Target, a DUF4286 family protein from Bacteroidota: MIIYNTTFSVPKKLQEAFIDFIRDEYIPLSIQNNLLVEPRLTRVFSMDENGDTSYALEFKVFTIEALEQWNSTTGKELRLLISSKFGQEIQGFATLLHTVEL

Starting binder, a nanobody: EVQLVESGGGLVKPGGSLRLSCAASGFTIKFYALFWFRQAPGKEREFVSAIDAFGWPKYADSVKGRFTISRDNAKNSLYLQMNSLRAEDTAVYYCVTQNILEDDPPLYWGQGTLVTVSS

In silico complex, binder last:
Amino acid sequence: MIIYNTTFSVPKKLQEAFIDFIRDEYIPLSIQNNLLVEPRLTRVFSMDENGDTSYALEFKVFTIEALEQWNSTTGKELRLLISSKFGQEIQGFATLLHTVEL
Amino acid sequence: EVQLVESGGGLVKPGGSLRLSCAASGFTIKFYALFWFRQAPGKEREFVSAIDAFGWPKYADSVKGRFTISRDNAKNSLYLQMNSLRAEDTAVYYCVTQNILEDDPPLYWGQGTLVTVSS
């Protein structure tokens, strides 16, 4: 099981619009084709060096191949949509995590 | 065998635009983070922009809103669209790569392309 995490840096003035976008557009589109599942949005308690708040959006995905397929289609559309709505004021980066069995 | 070749540099007037390209060979960029750095005469190299393996871009504050980074994995290439250019953007621009799947991966640097912004 792979976790696809995207961390977004969000200026204070855009936090409400960002949360609305994640809830109403980003997550529904992300899970539409059943390649990514179980969305989870969390907020980091601290601010970064610019006073922006970090949000982590996690999805589960079964294989790297499924993630690549999602990213080349839906992921590309979502990155364009974020750029269209927020310009370069909201920046993200992705991290892959493996589930460690306990 | 790993090669990064930048192109698209040149002389441009303030307010103008240029598009830089970086063609990679000897490896596929699919799982690489890609960067643009620049070095102005007499100054240290500075970060300009990055795009991760999944296509998420990042920008230095000095270029936000003016520059756009992109990647095309099918063409094995990285791009930087530079708009509203200023004299302070004059520098040699370098394409840089890092494999995200390796522990402590080395950076690979291109040879650079010169951008001169002058009246």

Residues are numbered sequentially along each chain, without an antibody numbering scheme. All structures and binding effects described here are predicted, and none is measured.

The site spans strands and helices of the target, and the nanobody meets it mainly through CDR2. Binder Phe54 lies against target Tyr4, Leu67, Asn71, Ala94 and Leu96, while binder Trp56 sits among target Thr6, Phe8, Tyr26, Arg79, Ile82, Gly92 and Phe93. Binder Asp52 hydrogen-bonds to the backbone of target Ala94. On the flanks, CDR1 meets target Glu68, and the end of CDR2 and the adjoining framework reach target Gln88 and Gln91.

## Round 1: Phe54Asn and Pro57Gln

With Phe54Asn and Pro57Gln, the design ranks lower than the start, which remains the running best. The variant cannot be placed confidently, so its contacts are unknown. Replacing an aromatic ring with a small amide probably sacrifices packing against target Leu67 and Leu96. Binder Pro57 only grazes the target, though its share in the result cannot be separated.

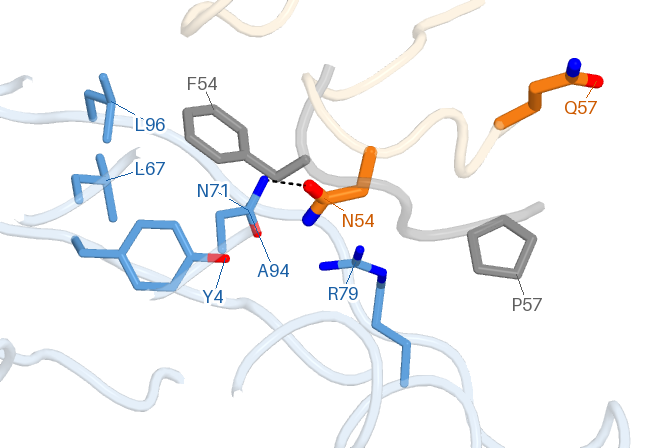
Phe54Asn and Pro57Gln near target Tyr4, Leu67 and Leu96, with old side chains gray, new ones orange and target residues blue. Dashes in these pictures mark polar contacts in a single prediction; only those that persist from model to model count as bonds in the text.

## Round 2: Trp56Met

Trp56Met is predicted to be damaging. The original indole hydrogen-bonds to target Tyr4 and spreads across a patch that includes Phe8, Tyr26 and Ile82. No reliable pose emerges for the variant, but methionine, although hydrophobic, presumably lacks the breadth and the ring NH that this patch suits.

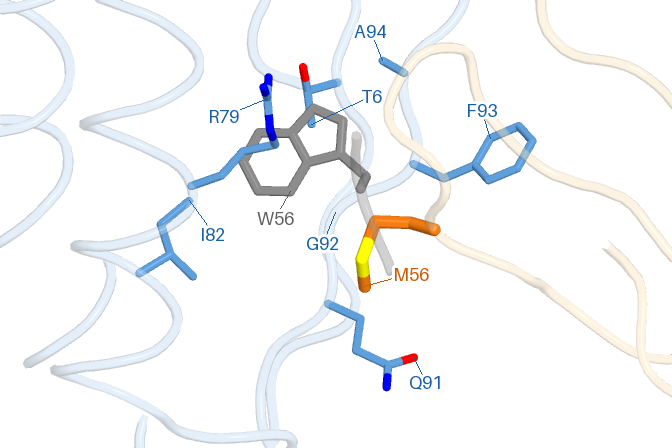
Trp56Met beside target Thr6, Arg79, Ile82 and Phe93.

## Round 3: Asp52Thr and Phe54Tyr

Asp52Thr together with Phe54Tyr sends computed binding sharply down. Threonine may fail to reproduce the aspartate's bond to the target Ala94 backbone, and tyrosine brings a hydroxyl into largely nonpolar surroundings. The new arrangement is uncertain, and either substitution could be responsible.

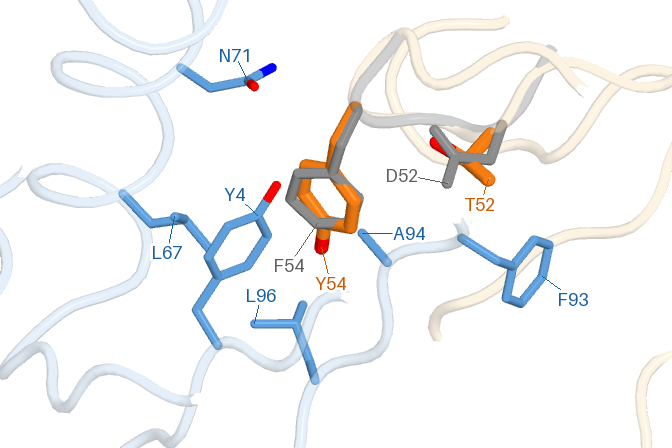
Asp52Thr and Phe54Tyr with target Tyr4, Leu67, Phe93 and Ala94.

## Round 4: Lys30Arg and Tyr59Thr

Lys30Arg and Tyr59Thr are predicted to be tolerated, ranking about level with the start, and are not carried forward. Arginine preserves the salt bridge to target Glu68. Threonine keeps the backbone hydrogen bond to target Gln91 but gives up the tyrosine's contact with target Gln88, which binder Lys64 now touches. That exchange may explain the even result.

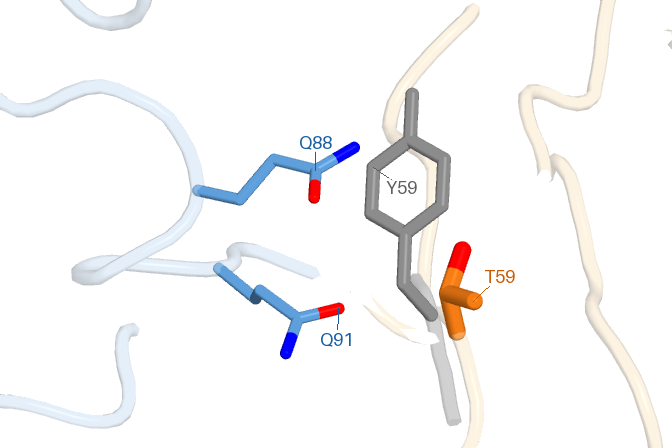
Tyr59Thr next to target Gln88 and Gln91.

## Round 5: Asp52Ile

The Asp52Ile variant comes out far behind in the prediction. Its pose is unresolved, but an isoleucine side chain cannot hydrogen-bond to target Ala94. A backbone polar group left without its partner is a plausible cost.

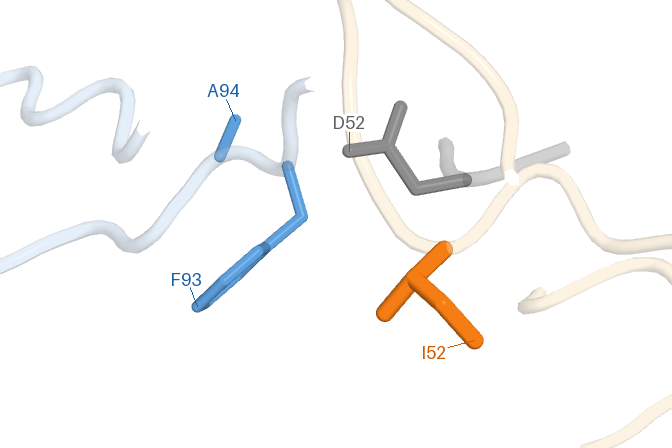
Asp52Ile, laid onto the earlier design's pose, beside target Phe93 and Ala94.

## Round 6: Gly55Leu

Gly55Leu ranks lower than the start. The glycine lies between the binder's Phe54 and Trp56 and makes a backbone hydrogen bond to target Arg79. Leucine may crowd this spot or disfavor a backbone shape that glycine adopts easily, although there is no dependable model of the variant to confirm either.

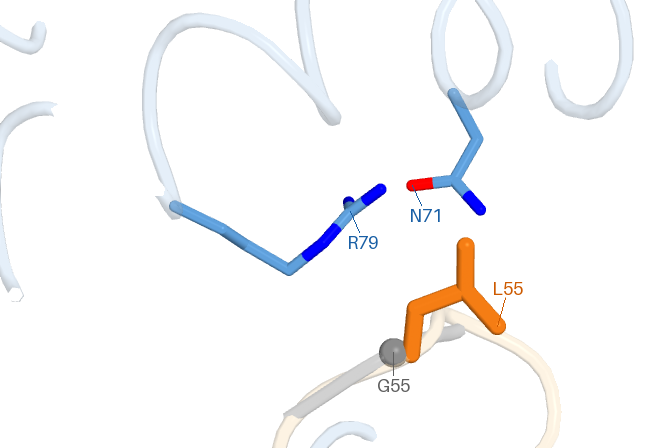
Gly55Leu near target Asn71 and Arg79.

## Round 7: Ala33Asp

Ala33Asp ranks far higher and becomes the running best. Alanine at this CDR1 position has no steady contact with the target, whereas aspartate reaches target Phe93. Binder Phe31 also gains contact with target Ile64, while the bond from binder Gly55 to target Arg79 disappears. The longer side chain may help seat CDR1, but a carboxylate against a phenyl ring does not readily explain so large a gain.

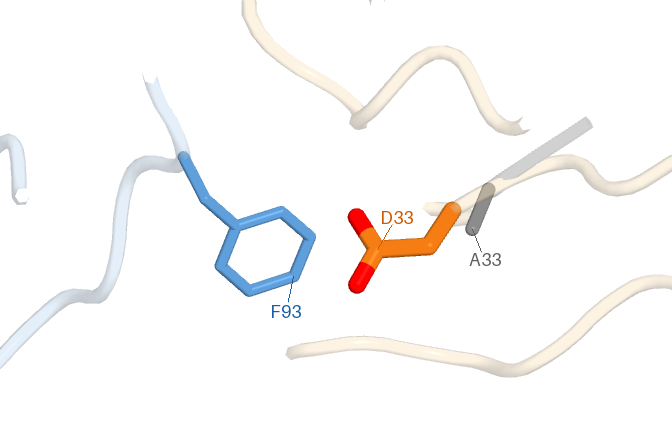
Ala33Asp beside target Phe93.

## Round 8: Asp52Val

Computed binding goes down steeply with Asp52Val. In the running best, the aspartate rests on target Phe93 as well as bonding to the Ala94 backbone. Valine yields no trustworthy pose and, like isoleucine, probably suffers from offering only branched hydrocarbon to a polar partner.

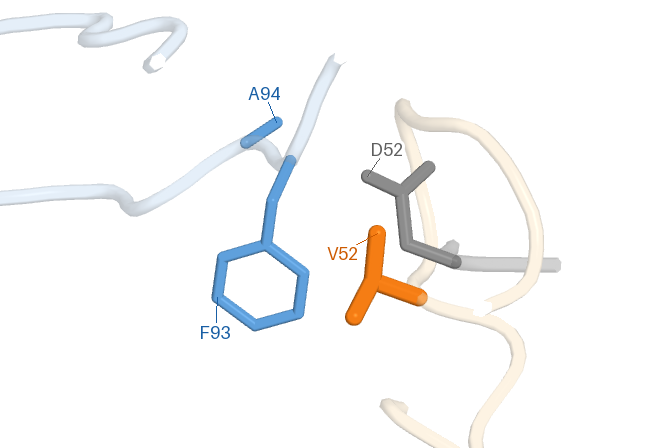
Asp52Val with target Phe93 and Ala94.

## Round 9: Asp52Met and Trp56Gln

Combining Asp52Met with Trp56Gln is predicted to be severely damaging. The pair removes both the carboxylate that engages target Ala94 and the indole that covers target Phe8 and Ile82. Both losses probably matter, but their shares are unknown and the variant's placement is uncertain.

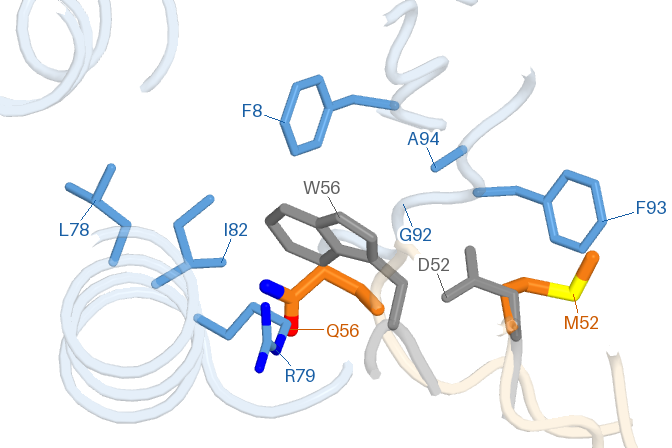
Asp52Met and Trp56Gln, laid onto the earlier design's pose, near target Phe8, Ile82, Phe93 and Ala94.

## Round 10: Phe31Tyr and Pro57Thr

Phe31Tyr with Pro57Thr comes out ahead in the prediction, and both join Asp33 in the running best. Tyrosine retains the ring's contacts with target Ile64 and Glu68 and adds a hydrogen bond to that glutamate. Threonine, like proline, only brushes target Gln91 and Gly92. Binder Ala50 and Lys58 now meet target Phe93, suggesting that CDR2 settles more closely. Neither substitution can be credited alone.

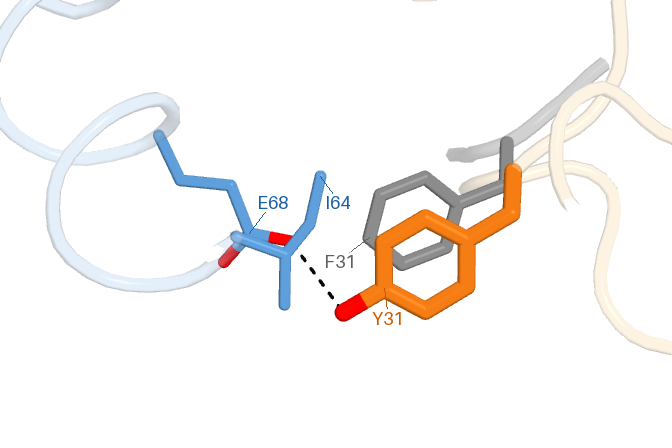
Phe31Tyr beside target Ile64 and Glu68.

## Round 11: Lys58Thr and Ile100Trp

The design carrying Lys58Thr and Ile100Trp ranks lower. The CDR3 tryptophan makes fuller contact with target Leu96, and new backbone hydrogen bonds reach target Gly92 and Gln88. However, binder positions 33, 50 and 58 all lose contact with target Phe93, and binder Tyr31 no longer lies against target Glu68. These combined losses appear to outweigh the gains.

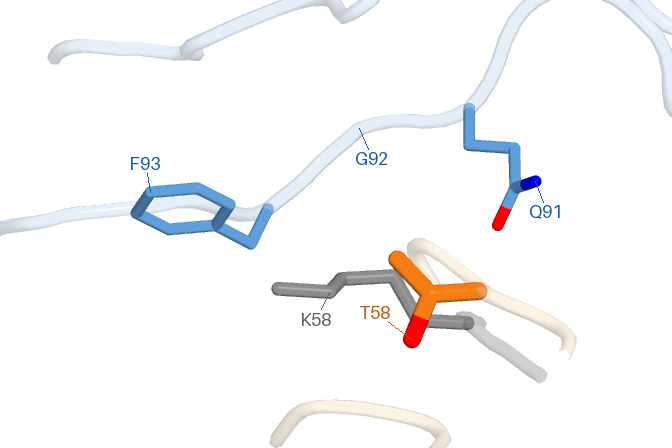
Lys58Thr near target Gln91, Gly92 and Phe93.

## Round 12: Tyr31Asn

Tyr31Asn leaves computed binding about unchanged, and tyrosine stays. Asparagine loses the contact with target Ile64 and the hydrogen bond to Glu68, which it scarcely reaches. Those interactions therefore seem dispensable, a reason not to attribute the gain in round 10 to the tyrosine's hydrogen bond.

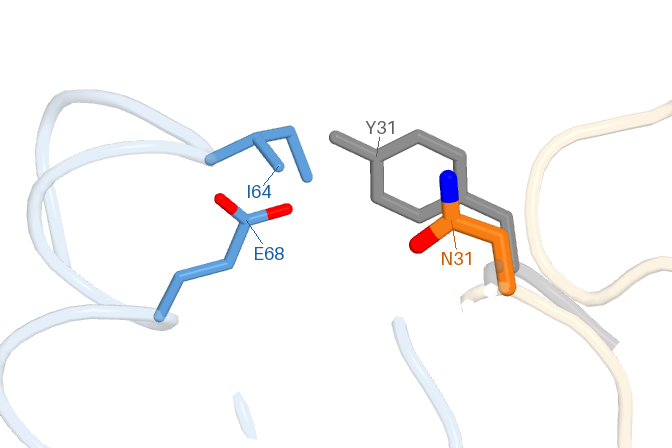
Tyr31Asn with target Ile64 and Glu68.

## Round 13: Phe54Asn and Thr57Gly

Phe54Asn and Thr57Gly put the design far behind in the prediction. Asparagine keeps the backbone bonds to target Asn71 and Arg79 and still touches Tyr4, but the ring's contacts with target Leu67, Ala94 and Leu96 vanish. As in round 1, lost nonpolar packing is a likely cause. Glycine remains at the margin of the interface, though it could contribute by loosening the loop.

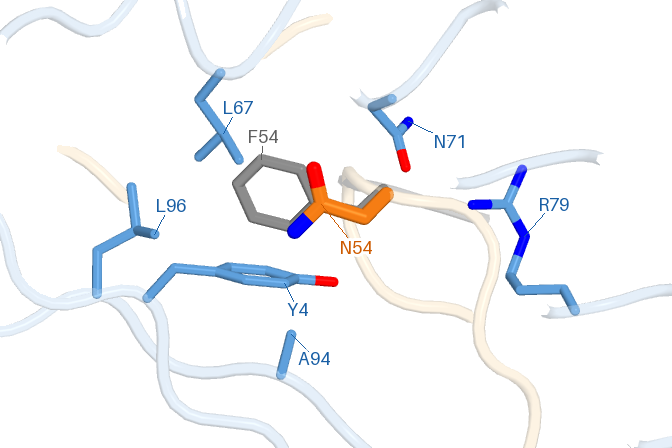
Phe54Asn among target Tyr4, Leu67, Asn71, Ala94 and Leu96.

## Round 14: Thr57Leu and Leu101Met

Thr57Leu plus Leu101Met is predicted to be neutral, and neither is kept. Before and after, binder position 57 skims target Gln91 and Gly92, and binder position 101 skims target Leu96. With so little contact, these exchanges probably have little to alter.

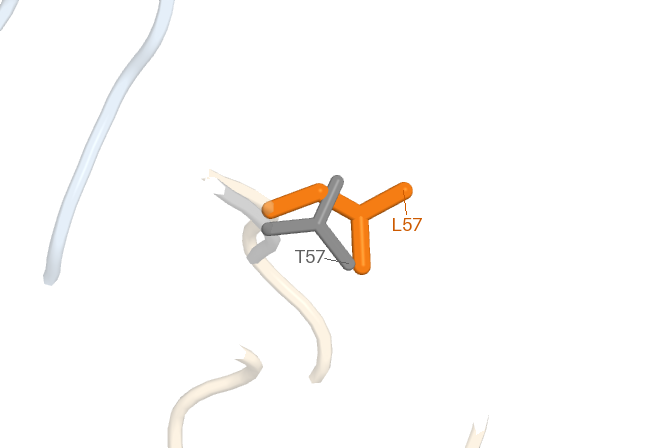
Thr57Leu, with no target residue close enough to be drawn.

## Round 15: Trp56Ile

Computed binding goes down with Trp56Ile. Isoleucine retains only target Arg79 and Gly92, losing the hydrogen bond to Tyr4 and the contacts with Thr6, Phe8, Tyr26, Ile82 and Phe93. Taken with the methionine variant, this suggests that hydrophobicity alone cannot replace the indole's reach and hydrogen bonding.

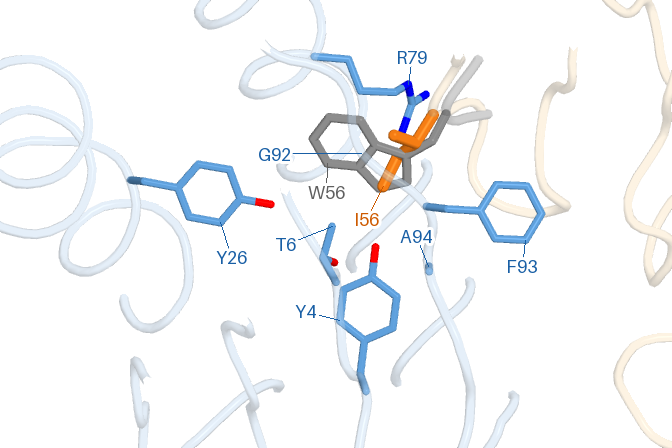
Trp56Ile near target Tyr4, Tyr26, Arg79 and Gly92.

## Round 16: Asp52Ser

Asp52Ser ranks below the running best. Serine still touches target Phe93 but makes no bond to the Ala94 backbone, and packing on that alanine passes from binder Phe54 to Trp56. Polarity alone seems insufficient here, perhaps because the bond needs aspartate's length or charge.

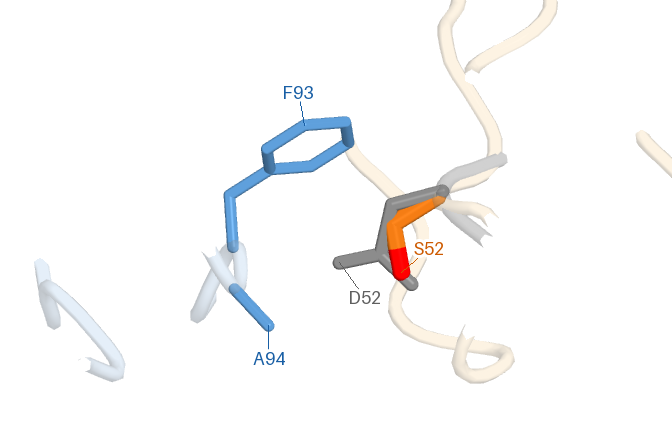
Asp52Ser beside target Phe93 and Ala94.

## Round 17: Phe54Trp

Phe54Trp is predicted to be advantageous and enters the running best. The larger ring gives up target Ala94 but keeps Tyr4, Leu67, Asn71 and Leu96, and extends to Ile64 and Glu68 on the target helix. Its backbone bonds persist, and binder Asp61 gains a hydrogen bond to target Asn50. Broader aromatic coverage plausibly explains the gain, consistent with the lower ranks of both Asn54 variants.

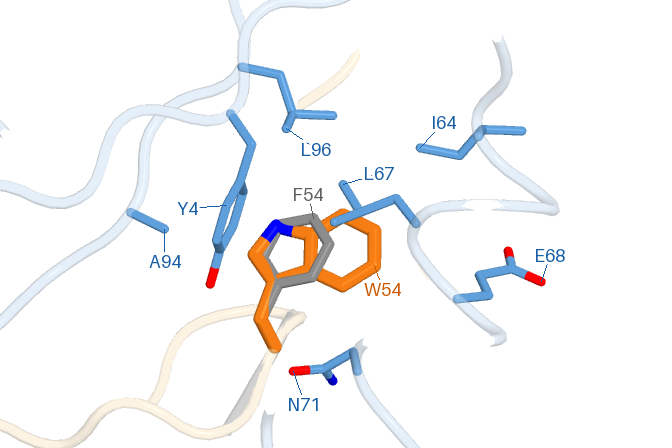
Phe54Trp among target Tyr4, Ile64, Leu67, Glu68 and Leu96.

## Round 18: Lys30Arg and Lys58Phe

With Lys30Arg and Lys58Phe, the design ranks about the same, so both lysines stay. Arginine here loses the salt bridge to target Glu68, while phenylalanine keeps target Gln91 and trades Phe93 for Ser9. Binder Trp54 also loses target Ile64, and binder Asp61 its bond to target Asn50. These contacts may be individually minor, or offset by the new packing.

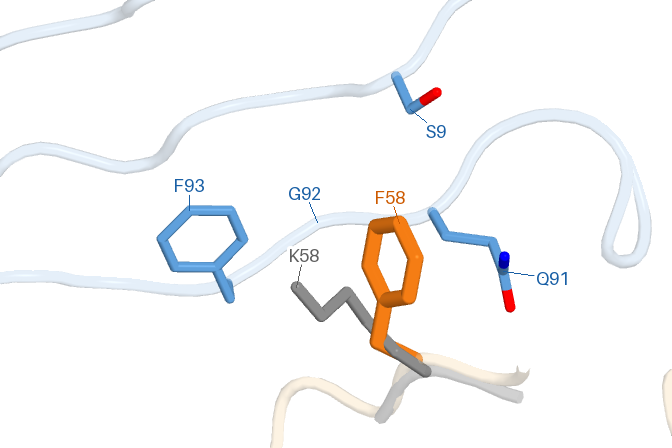
Lys58Phe near target Ser9, Gln91 and Phe93.

## The resulting design and its site

The overall best is the round 17 design, carrying Phe31Tyr, Ala33Asp, Phe54Trp and Pro57Thr. It ranks far higher than the start, and its interface is predicted with confidence.

Final binder: EVQLVESGGGLVKPGGSLRLSCAASGFTIKYYDLFWFRQAPGKEREFVSAIDAWGWTKYADSVKGRFTISRDNAKNSLYLQMNSLRAEDTAVYYCVTQNILEDDPPLYWGQGTLVTVSS

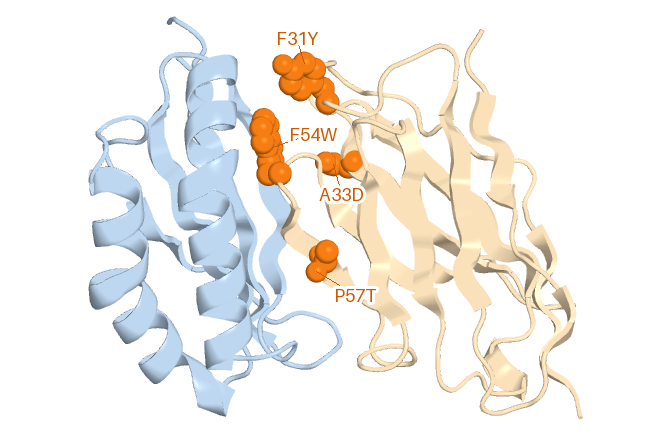
The whole final complex, with the target pale blue, the binder pale orange and side chains that differ from the start as orange spheres.

The predictions favor a binder that presents two broad aromatic side chains and a well-placed carboxylate from CDR2. Trp54 spans the target's helix and strands, Trp56 covers the patch around target Phe8 and Ile82 while bonding to Tyr4, and Asp52 engages the backbone of target Ala94. In CDR1, aspartate is strongly favored over alanine at position 33, beside target Phe93. Binder Tyr31 and Thr57 are favored as a pair, though each can be replaced with little change, and binder positions 30, 59 and 101 also show latitude.

The changes to avoid, by these predictions, are smaller nonaromatic residues at binder positions 54 and 56, nonpolar or short hydroxyl side chains at 52, and a bulky replacement for Gly55. Extra contacts at the rim also appear a poor trade when they come with a broad loss of packing around target Phe93.